# Editing an antibody Fv against an actinomycete macro domain

The starting design is an antibody Fv modelled on the loops, helices and strands of a macro domain-containing protein from Actinomycetes.

Target sequence: MVVIEVVRGDITEENVDAVVTAANESLLGGGGVDGAVHRAAGPRLAEAGAAIGPCLPGDAMATPAFDLDPPIRHVIHTVGPVWEGGDQGEAEVLASCYRRSVQVAEELGARSMAFPAIATGVYGYPAD

Starting design: VH: EVQLVESGGGLVQPGGSLRLSCAASGFTSSGDRMHWVRQAPGKGLEWVASIRVRRQLGSYADSVKGRFTISADTSKNTAYLQMNSLRAEDTAVYYCARLDDEGRTYWGQGTLVTVSS VL: DIQMTQSPSSLSASVGDRVTITCRASQSIGSELAWYQQKPGKAPKLLIYSTTKLQSGVPSRFSGSRSGTDFTLTISSLQPEDFATYYCQQIYSREWTFGQGTKVEIK

Modelled complex:
Amino acid sequence: MVVIEVVRGDITEENVDAVVTAANESLLGGGGVDGAVHRAAGPRLAEAGAAIGPCLPGDAMATPAFDLDPPIRHVIHTVGPVWEGGDQGEAEVLASCYRRSVQVAEELGARSMAFPAIATGVYGYPAD
Amino acid sequence: EVQLVESGGGLVQPGGSLRLSCAASGFTSSGDRMHWVRQAPGKGLEWVASIRVRRQLGSYADSVKGRFTISADTSKNTAYLQMNSLRAEDTAVYYCARLDDEGRTYWGQGTLVTVSS
Amino acid sequence: DIQMTQSPSSLSASVGDRVTITCRASQSIGSELAWYQQKPGKAPKLLIYSTTKLQSGVPSRFSGSRSGTDFTLTISSLQPEDFATYYCQQIYSREWTFGQGTKVEIK
């Protein structure tokens, strides 16, 4: 049984096991949500990302949550599409981001997770 | 010079209580995680408890949950382990350890706790 | 819980031998793994952190590597001071777990 809630708030303050960030392929941090996650988790997050990256668009990888822990145990880094008109497979890449992020969370035993609006910040996707 | 010094170990009867201390000095990094790890005679290492010192939030191994309490006094740069309802299987050398912001661990020399009739 | 399965439990070797100790994590831990050396009556001594990074003062004959969830400690040329028990440890979780240890003995 899955419960989905839509909330307004700072993803770094959610009481969940895993948070998903809209990462770039290097996993070293960026702007927007990813920048906020890196600032809250501390500098070890980028070091951990460098050790496991790069991460291809549509894929997801996990690191510890560092200074977000507790309660957050994992940061799940997923790389969304760069929007180029919507006919370059962007929707398929975005769907893969969600699917892979859930798979990674399940493999880690996470019982809850929070998503930002992936690909609406630095990586543009039409906000719906 | 980075240093962790445990104290408070000793001989105690089953059902008794003991309080361990871990005094830290010489740390220049901002790491705020302290851990207790124990090693029974002739056995491997077993994590016992940890604390986020700045948030005073403790976590415990299942084997000690409800019996042990970890705490910290930031003004003294000291972490504590209150051990209640002690059992023979709690006999071990107890180490304190600190995790820094780079993933390094620092360890004290340990203090022996013996739980025996 | 993340289980760390270490092998072998003991080994005998001669000075100058290449020694390899392995550790497998029960789930992905990225590179959040440390290796320790412990001699009788002493605290564990950190050798390697973050899978491959050598702690200050540790000889370069020690090295670490990872393949997926399999981690390896290698001593390229065993020295007399290296006879000890070795442990792996994950620090991915706030609940630390250790391998059961590997005793390295003189042949």
């Amino acid at each position: 049984m899955v419960v989905i809630e839509v909330v307004r708030g700072d993803i770094t303050e959610e009481n969940v096991d895993a948070v998903v960030t809209a990462a770039n392929e290097s996993l070293l941090g960026g702007g927007g949500v990813d920048g906020a996650v890196h600032r809250a988790a501390g500098p070890r997050l980028a070091e951990a990302g460098a050790a496991i990256g790069p991460c291809l668009p549509g894929d997801a990888m996990a690191t510890p949550a560092f200074d977000l822990d507790p309660p957050i145990r994992h940061v799940i880094h997923t790389v969304g599409p760069v929007w180029e008109g919507g006919d370059q497979g962007e929707a398929e890449v975005l769907a893969s981001c969600y699917r892979r992020s859930v798979q990674v969370a399940e493999e880690l035993g996470a019982r809850s997770m929070a998503f930002p609006a992936i690909a609406t910040g630095v990586y543009g996707y039409p906000a719906d | 010079e980075v240093q962790l010094v445990e104290s408070g170990g000793g001989l105690v009867q089953p059902g008794g209580s003991l309080r361990l201390s871990c005094a830290a000095s010489g740390f220049t990094s901002s790491g705020d995680r302290m851990h207790w790890v124990r090693q029974a005679p002739g056995k491997g290492l077993e994590w016992v408890a940890s604390i986020r010192v700045r948030r005073q939030l403790g976590s415990y191994a299942d084997s000690v949950k409800g019996r042990f309490t970890i705490s910290a006094d930031t003004s003294k740069n000291t972490a504590y382990l209150q051990m209640n309802s002690l059992r023979a299987e709690d006999t071990a050398v107890y180490y304190c350890a600190r995790l820094d912001d780079e993933g390094r661990t620092y360890w004290g020399q340990g203090t022996l706790v013996t739980v025996s009739s | 819980d993340i289980q760390m399965t270490q092998s072998p439990s003991s080994l005998s070797a001669s000075v100058g031998d290449r020694v390899t100790i392995t550790c497998r994590a029960s789930q992905s831990i990225g590179s959040e793994l440390a290796w320790y050396q412990q001699k009788p009556g002493k605290a564990p001594k950190l050798l390697i952190y973050s899978t491959t990074k050598l702690q200050s003062g540790v000889p370069s004959r020690f090295s670490g590597s990872r393949s997926g969830t399999d981690f390896t400690l290698t001593i390229s040329s065993l020295q007399p001071e290296d006879f000890a028990t070795y442990y792996c440890q994950q620090i991915y979780s706030r609940e630390w777990t250790f391998g059961q240890g590997t005793k390295v003995e003189i042949k």

All structures and effects described here come from comparing computed models, not from measurement. Numbering runs sequentially along each chain, without an antibody scheme.

Heavy-chain R33, R52 and R55 hydrogen-bond to the backbone of the target's F66–P70 loop, and heavy-chain L57 rests on target P70. Light-chain E32, K53, R94 and E95 form salt bridges with target R44, E47, D69 and R73, respectively, while light-chain Y92 lies against target T63, P64 and H74. Each mutant is compared with the parent sequence, meaning the best design so far.

## The heavy chain at the target's F66–P70 loop

Heavy-chain R55W, placed in the parent sequence, is predicted to shift binding unfavorably. The arginine hydrogen-bonds to the backbone of target D67 and P70, which a rigid indole may struggle to reach. The mutant has no reliable pose to confirm this.

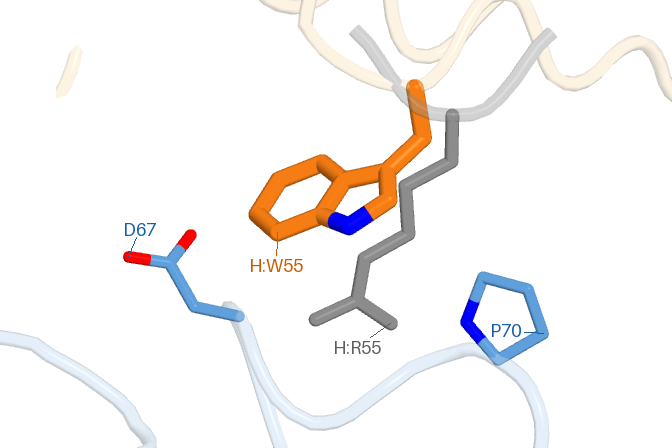
Heavy-chain R55W beside target D67 and P70, with the old side chain gray, the new one orange and target residues blue. Dashes in these pictures mark polar contacts in a single prediction; only those that persist from model to model count as bonds in the text.

If heavy-chain R33K is made, the Fv is expected to bind worse. The arginine bonds to the backbone of target F66 and D69, whereas the lysine mutant cannot be placed with confidence. Keeping the charge is apparently insufficient in this parent sequence.

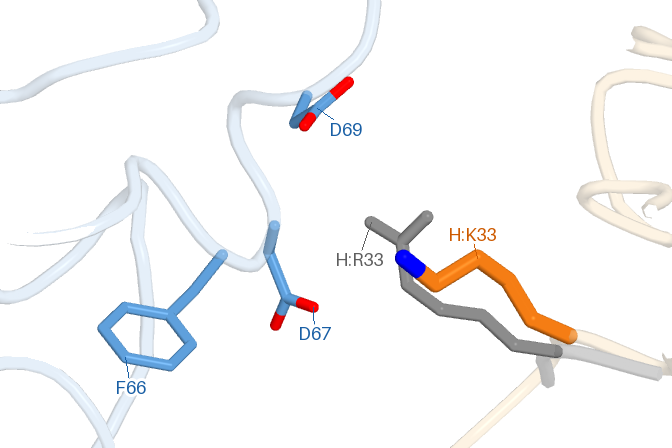
Heavy-chain R33K, laid onto the earlier design's pose, with target F66, D67 and D69.

## CDR-H3 and target R44

In the heavy-chain D101S mutant, predicted recognition of the target is better. The aspartate only grazes target R44, while serine sits against target P43, makes a backbone hydrogen bond with R44 and hydrogen-bonds to D67. A small neutral hydroxyl plausibly suits that acidic neighbour better than another carboxylate does. Nearby backbone bonds rearrange, with heavy-chain R33 gaining one to target D67 and heavy-chain R55 losing its bond to target P70. The edit is carried forward.

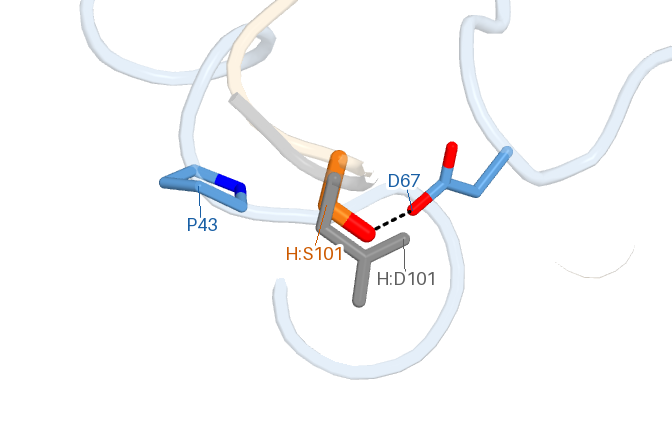
Heavy-chain D101S with target P43 and D67, the old binder laid onto the new pose.

The Fv with heavy-chain G103P is predicted to bind far less avidly than the parent sequence. Glycine hardly meets target R44, and the mutant gives no dependable pose, so contacts do not explain the loss.

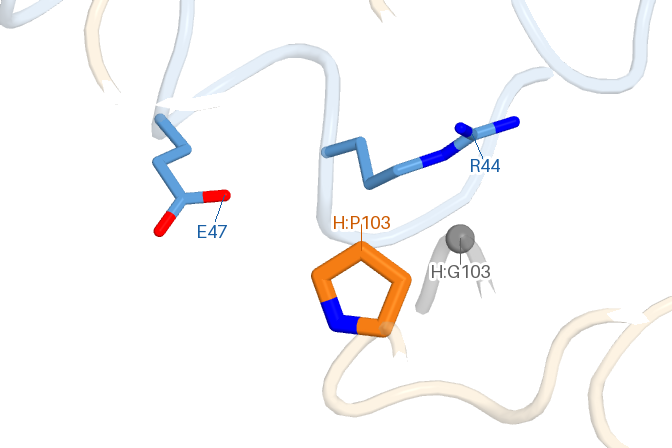
Heavy-chain G103P with target R44 and E47.

Set against the parent sequence, heavy-chain G103Y shows greatly inferior computed binding. Again the placement is uncertain. Since proline and tyrosine both fare badly, the loop may need glycine's small size or backbone freedom.

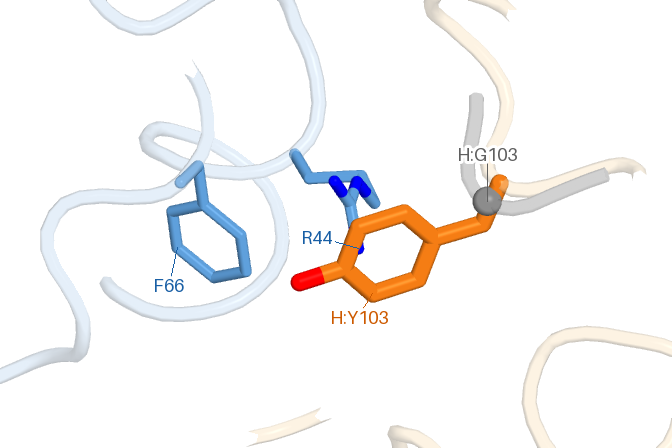
Heavy-chain G103Y, laid onto the earlier design's pose, with target R44 and F66.

## CDR-L1

When light-chain G30W is introduced, the modelled complex is tighter. Glycine has no consistent contact, but tryptophan spreads across target A48 and I52 in a helix and A62, T63 and P64 in a strand. Covering this largely nonpolar patch probably supplies the gain. Heavy-chain R55 also picks up a hydrogen bond to target N15, and the edit joins the parent sequence.

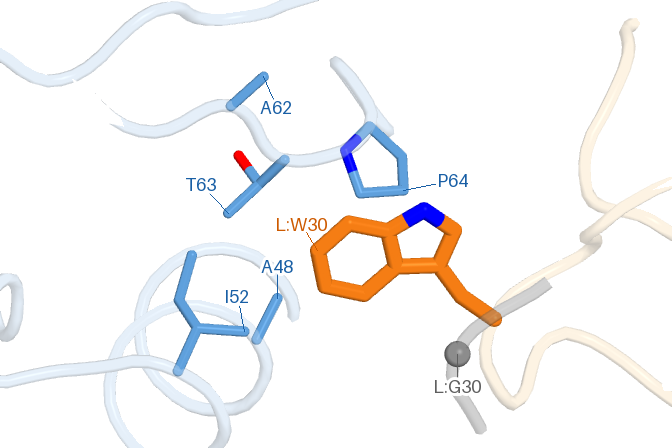
Light-chain G30W with target A48, I52, A62, T63 and P64.

## CDR-H1 and CDR-H2

Placing heavy-chain L57Y in the parent sequence leaves predicted binding about where it is. Either side chain lies on target P70 and P71, suggesting that leucine already offers enough nonpolar surface. Light-chain R94 gains contact with target P71, while heavy-chain S101 loses its packing against target P43. Leucine stays.

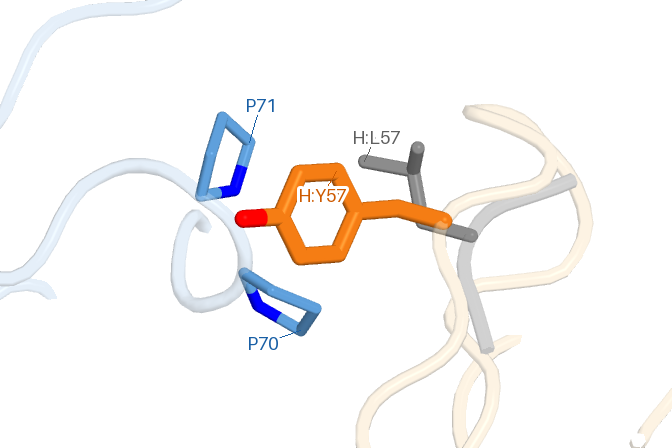
Heavy-chain L57Y with target P70 and P71.

If heavy-chain R33K is made in the current parent sequence, the Fv is expected to bind better. Arginine here bonds to the backbone of target D67 and D69. Lysine bonds to that of F66 and D69 and still leans on D67, while light-chain R94 gains packing against target R73.

The same edit is unfavorable in the starting design, so heavy-chain D101S and light-chain G30W may have adjusted the fit to suit lysine, though their roles cannot be separated. Lysine is kept.

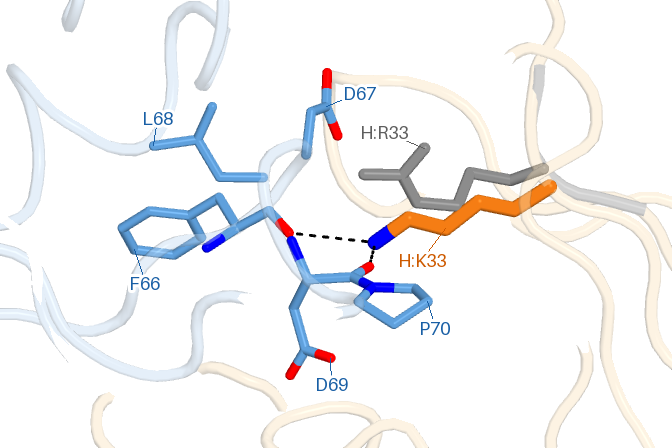
Heavy-chain R33K with target F66, D67, L68, D69 and P70.

In the heavy-chain R55M mutant, computed recognition is poorer. By now the arginine lies against target E13, forms a salt bridge with it, and hydrogen-bonds to its backbone and to target N15. Methionine retains only the packing, which suggests that the polar bonds matter.

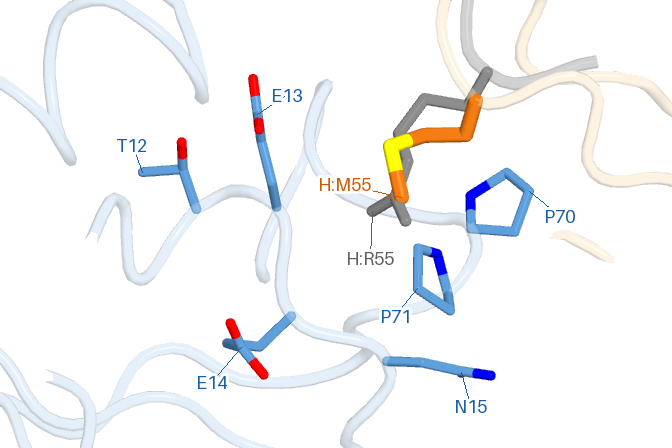
Heavy-chain R55M with target T12, E13, E14, N15, P70 and P71.

With heavy-chain R55P, the Fv is expected to bind less avidly than the parent sequence. Proline merely brushes target E13 and P71, and heavy-chain K33, R52 and L57 lose some contact with the target loop. A new bond from heavy-chain R52 to the backbone of target T12 apparently cannot replace the lost reach and charge.

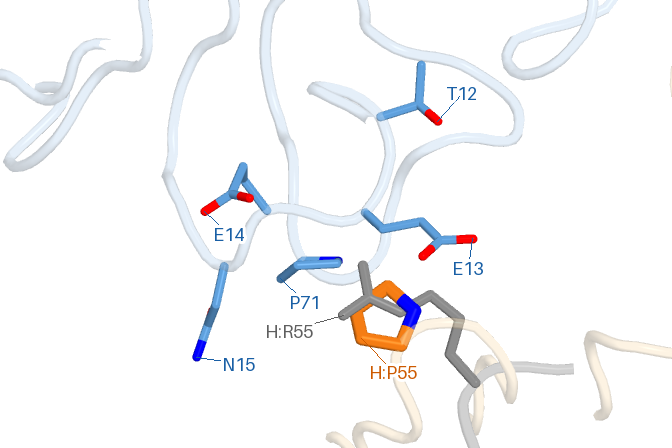
Heavy-chain R55P with target T12, E13, E14, N15 and P71.

## Acidic side chains near target R44

Compared with the parent sequence, heavy-chain D100Y has far inferior predicted binding. Both side chains scarcely reach target R44, so direct contacts explain little. Heavy-chain R55 loses its bond to the backbone of target E13, hinting at an indirect disturbance.

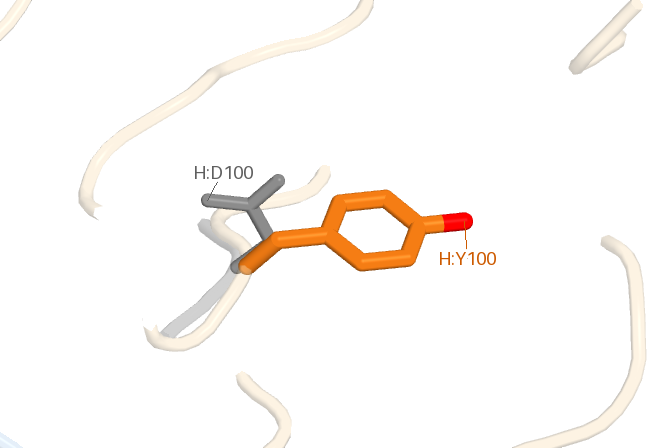
Heavy-chain D100Y, with no target residue close enough to be drawn.

When light-chain E32R is introduced, the complex is predicted to be much weaker. Glutamate rests against target R44 and F66 and forms a salt bridge with R44. The mutant lacks a trustworthy pose, but turning that attraction into repulsion is a likely cause.

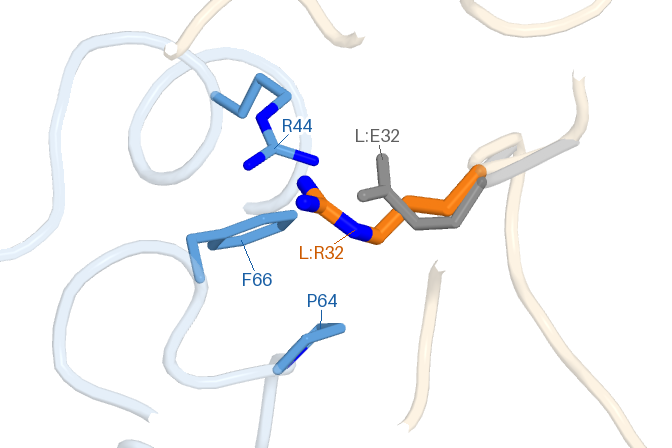
Light-chain E32R, laid onto the earlier design's pose, with target R44, P64 and F66.

## Around target P70

Heavy-chain L57A, placed in the parent sequence, shifts computed binding unfavorably. Alanine still touches target P70 but no longer P71. Leucine and tyrosine each cover both prolines, so the methyl group seems too short.

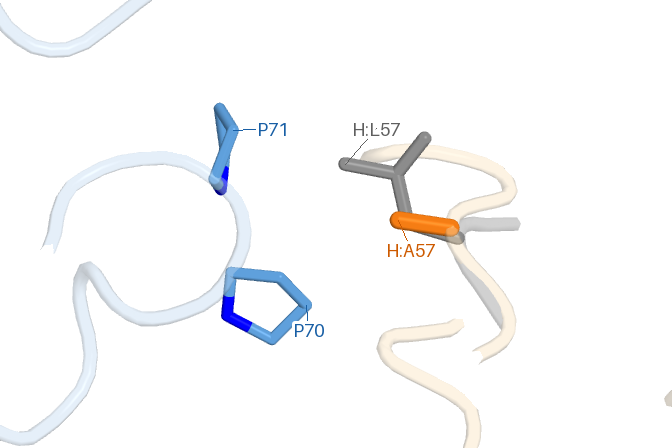
Heavy-chain L57A with target P70 and P71.

If heavy-chain K33W is made, the Fv is predicted to bind far worse. Tryptophan lies on target D69 and P70 without lysine's bonds to the backbone of F66 and D69. Heavy-chain R55 also loses its hydrogen bonds to target E13 and N15, perhaps because the bulky ring shifts the fit.

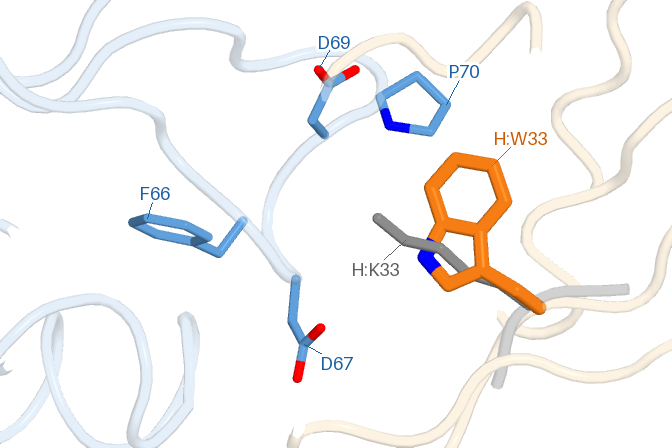
Heavy-chain K33W with target F66, D67, D69 and P70.

## The whole interface

The best design carries heavy-chain R33K + D101S and light-chain G30W. Its predicted binding is far better than the starting design's, and its interface is modelled with confidence.

Final design: VH: EVQLVESGGGLVQPGGSLRLSCAASGFTSSGDKMHWVRQAPGKGLEWVASIRVRRQLGSYADSVKGRFTISADTSKNTAYLQMNSLRAEDTAVYYCARLDSEGRTYWGQGTLVTVSS VL: DIQMTQSPSSLSASVGDRVTITCRASQSIWSELAWYQQKPGKAPKLLIYSTTKLQSGVPSRFSGSRSGTDFTLTISSLQPEDFATYYCQQIYSREWTFGQGTKVEIK

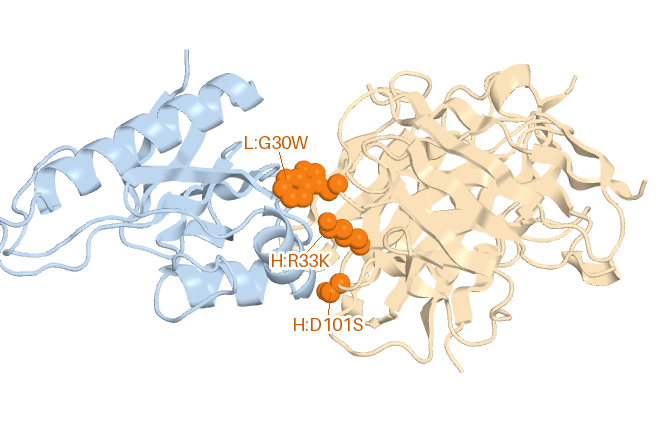
The final complex, with the target pale blue, the binder pale orange and side chains that differ from the start as orange spheres.

The predictions favor flexible, positive hydrogen-bond donors toward the target's loop backbone and E13: arginine at heavy-chain 55 and, once the other retained edits are present, lysine at heavy-chain 33. They also favor a small neutral hydroxyl at heavy-chain 101 and an acid at light-chain 32, facing target R44. The preferred nonpolar contacts come from a broad aromatic at light-chain 30 and a side chain at heavy-chain 57 large enough to span target P70 and P71.

They argue against reversing the charge at light-chain 32, removing it at heavy-chain 55, shrinking heavy-chain 57 or putting a bulky ring at heavy-chain 33. They also favor keeping heavy-chain D100 and G103, although both make little contact with the target.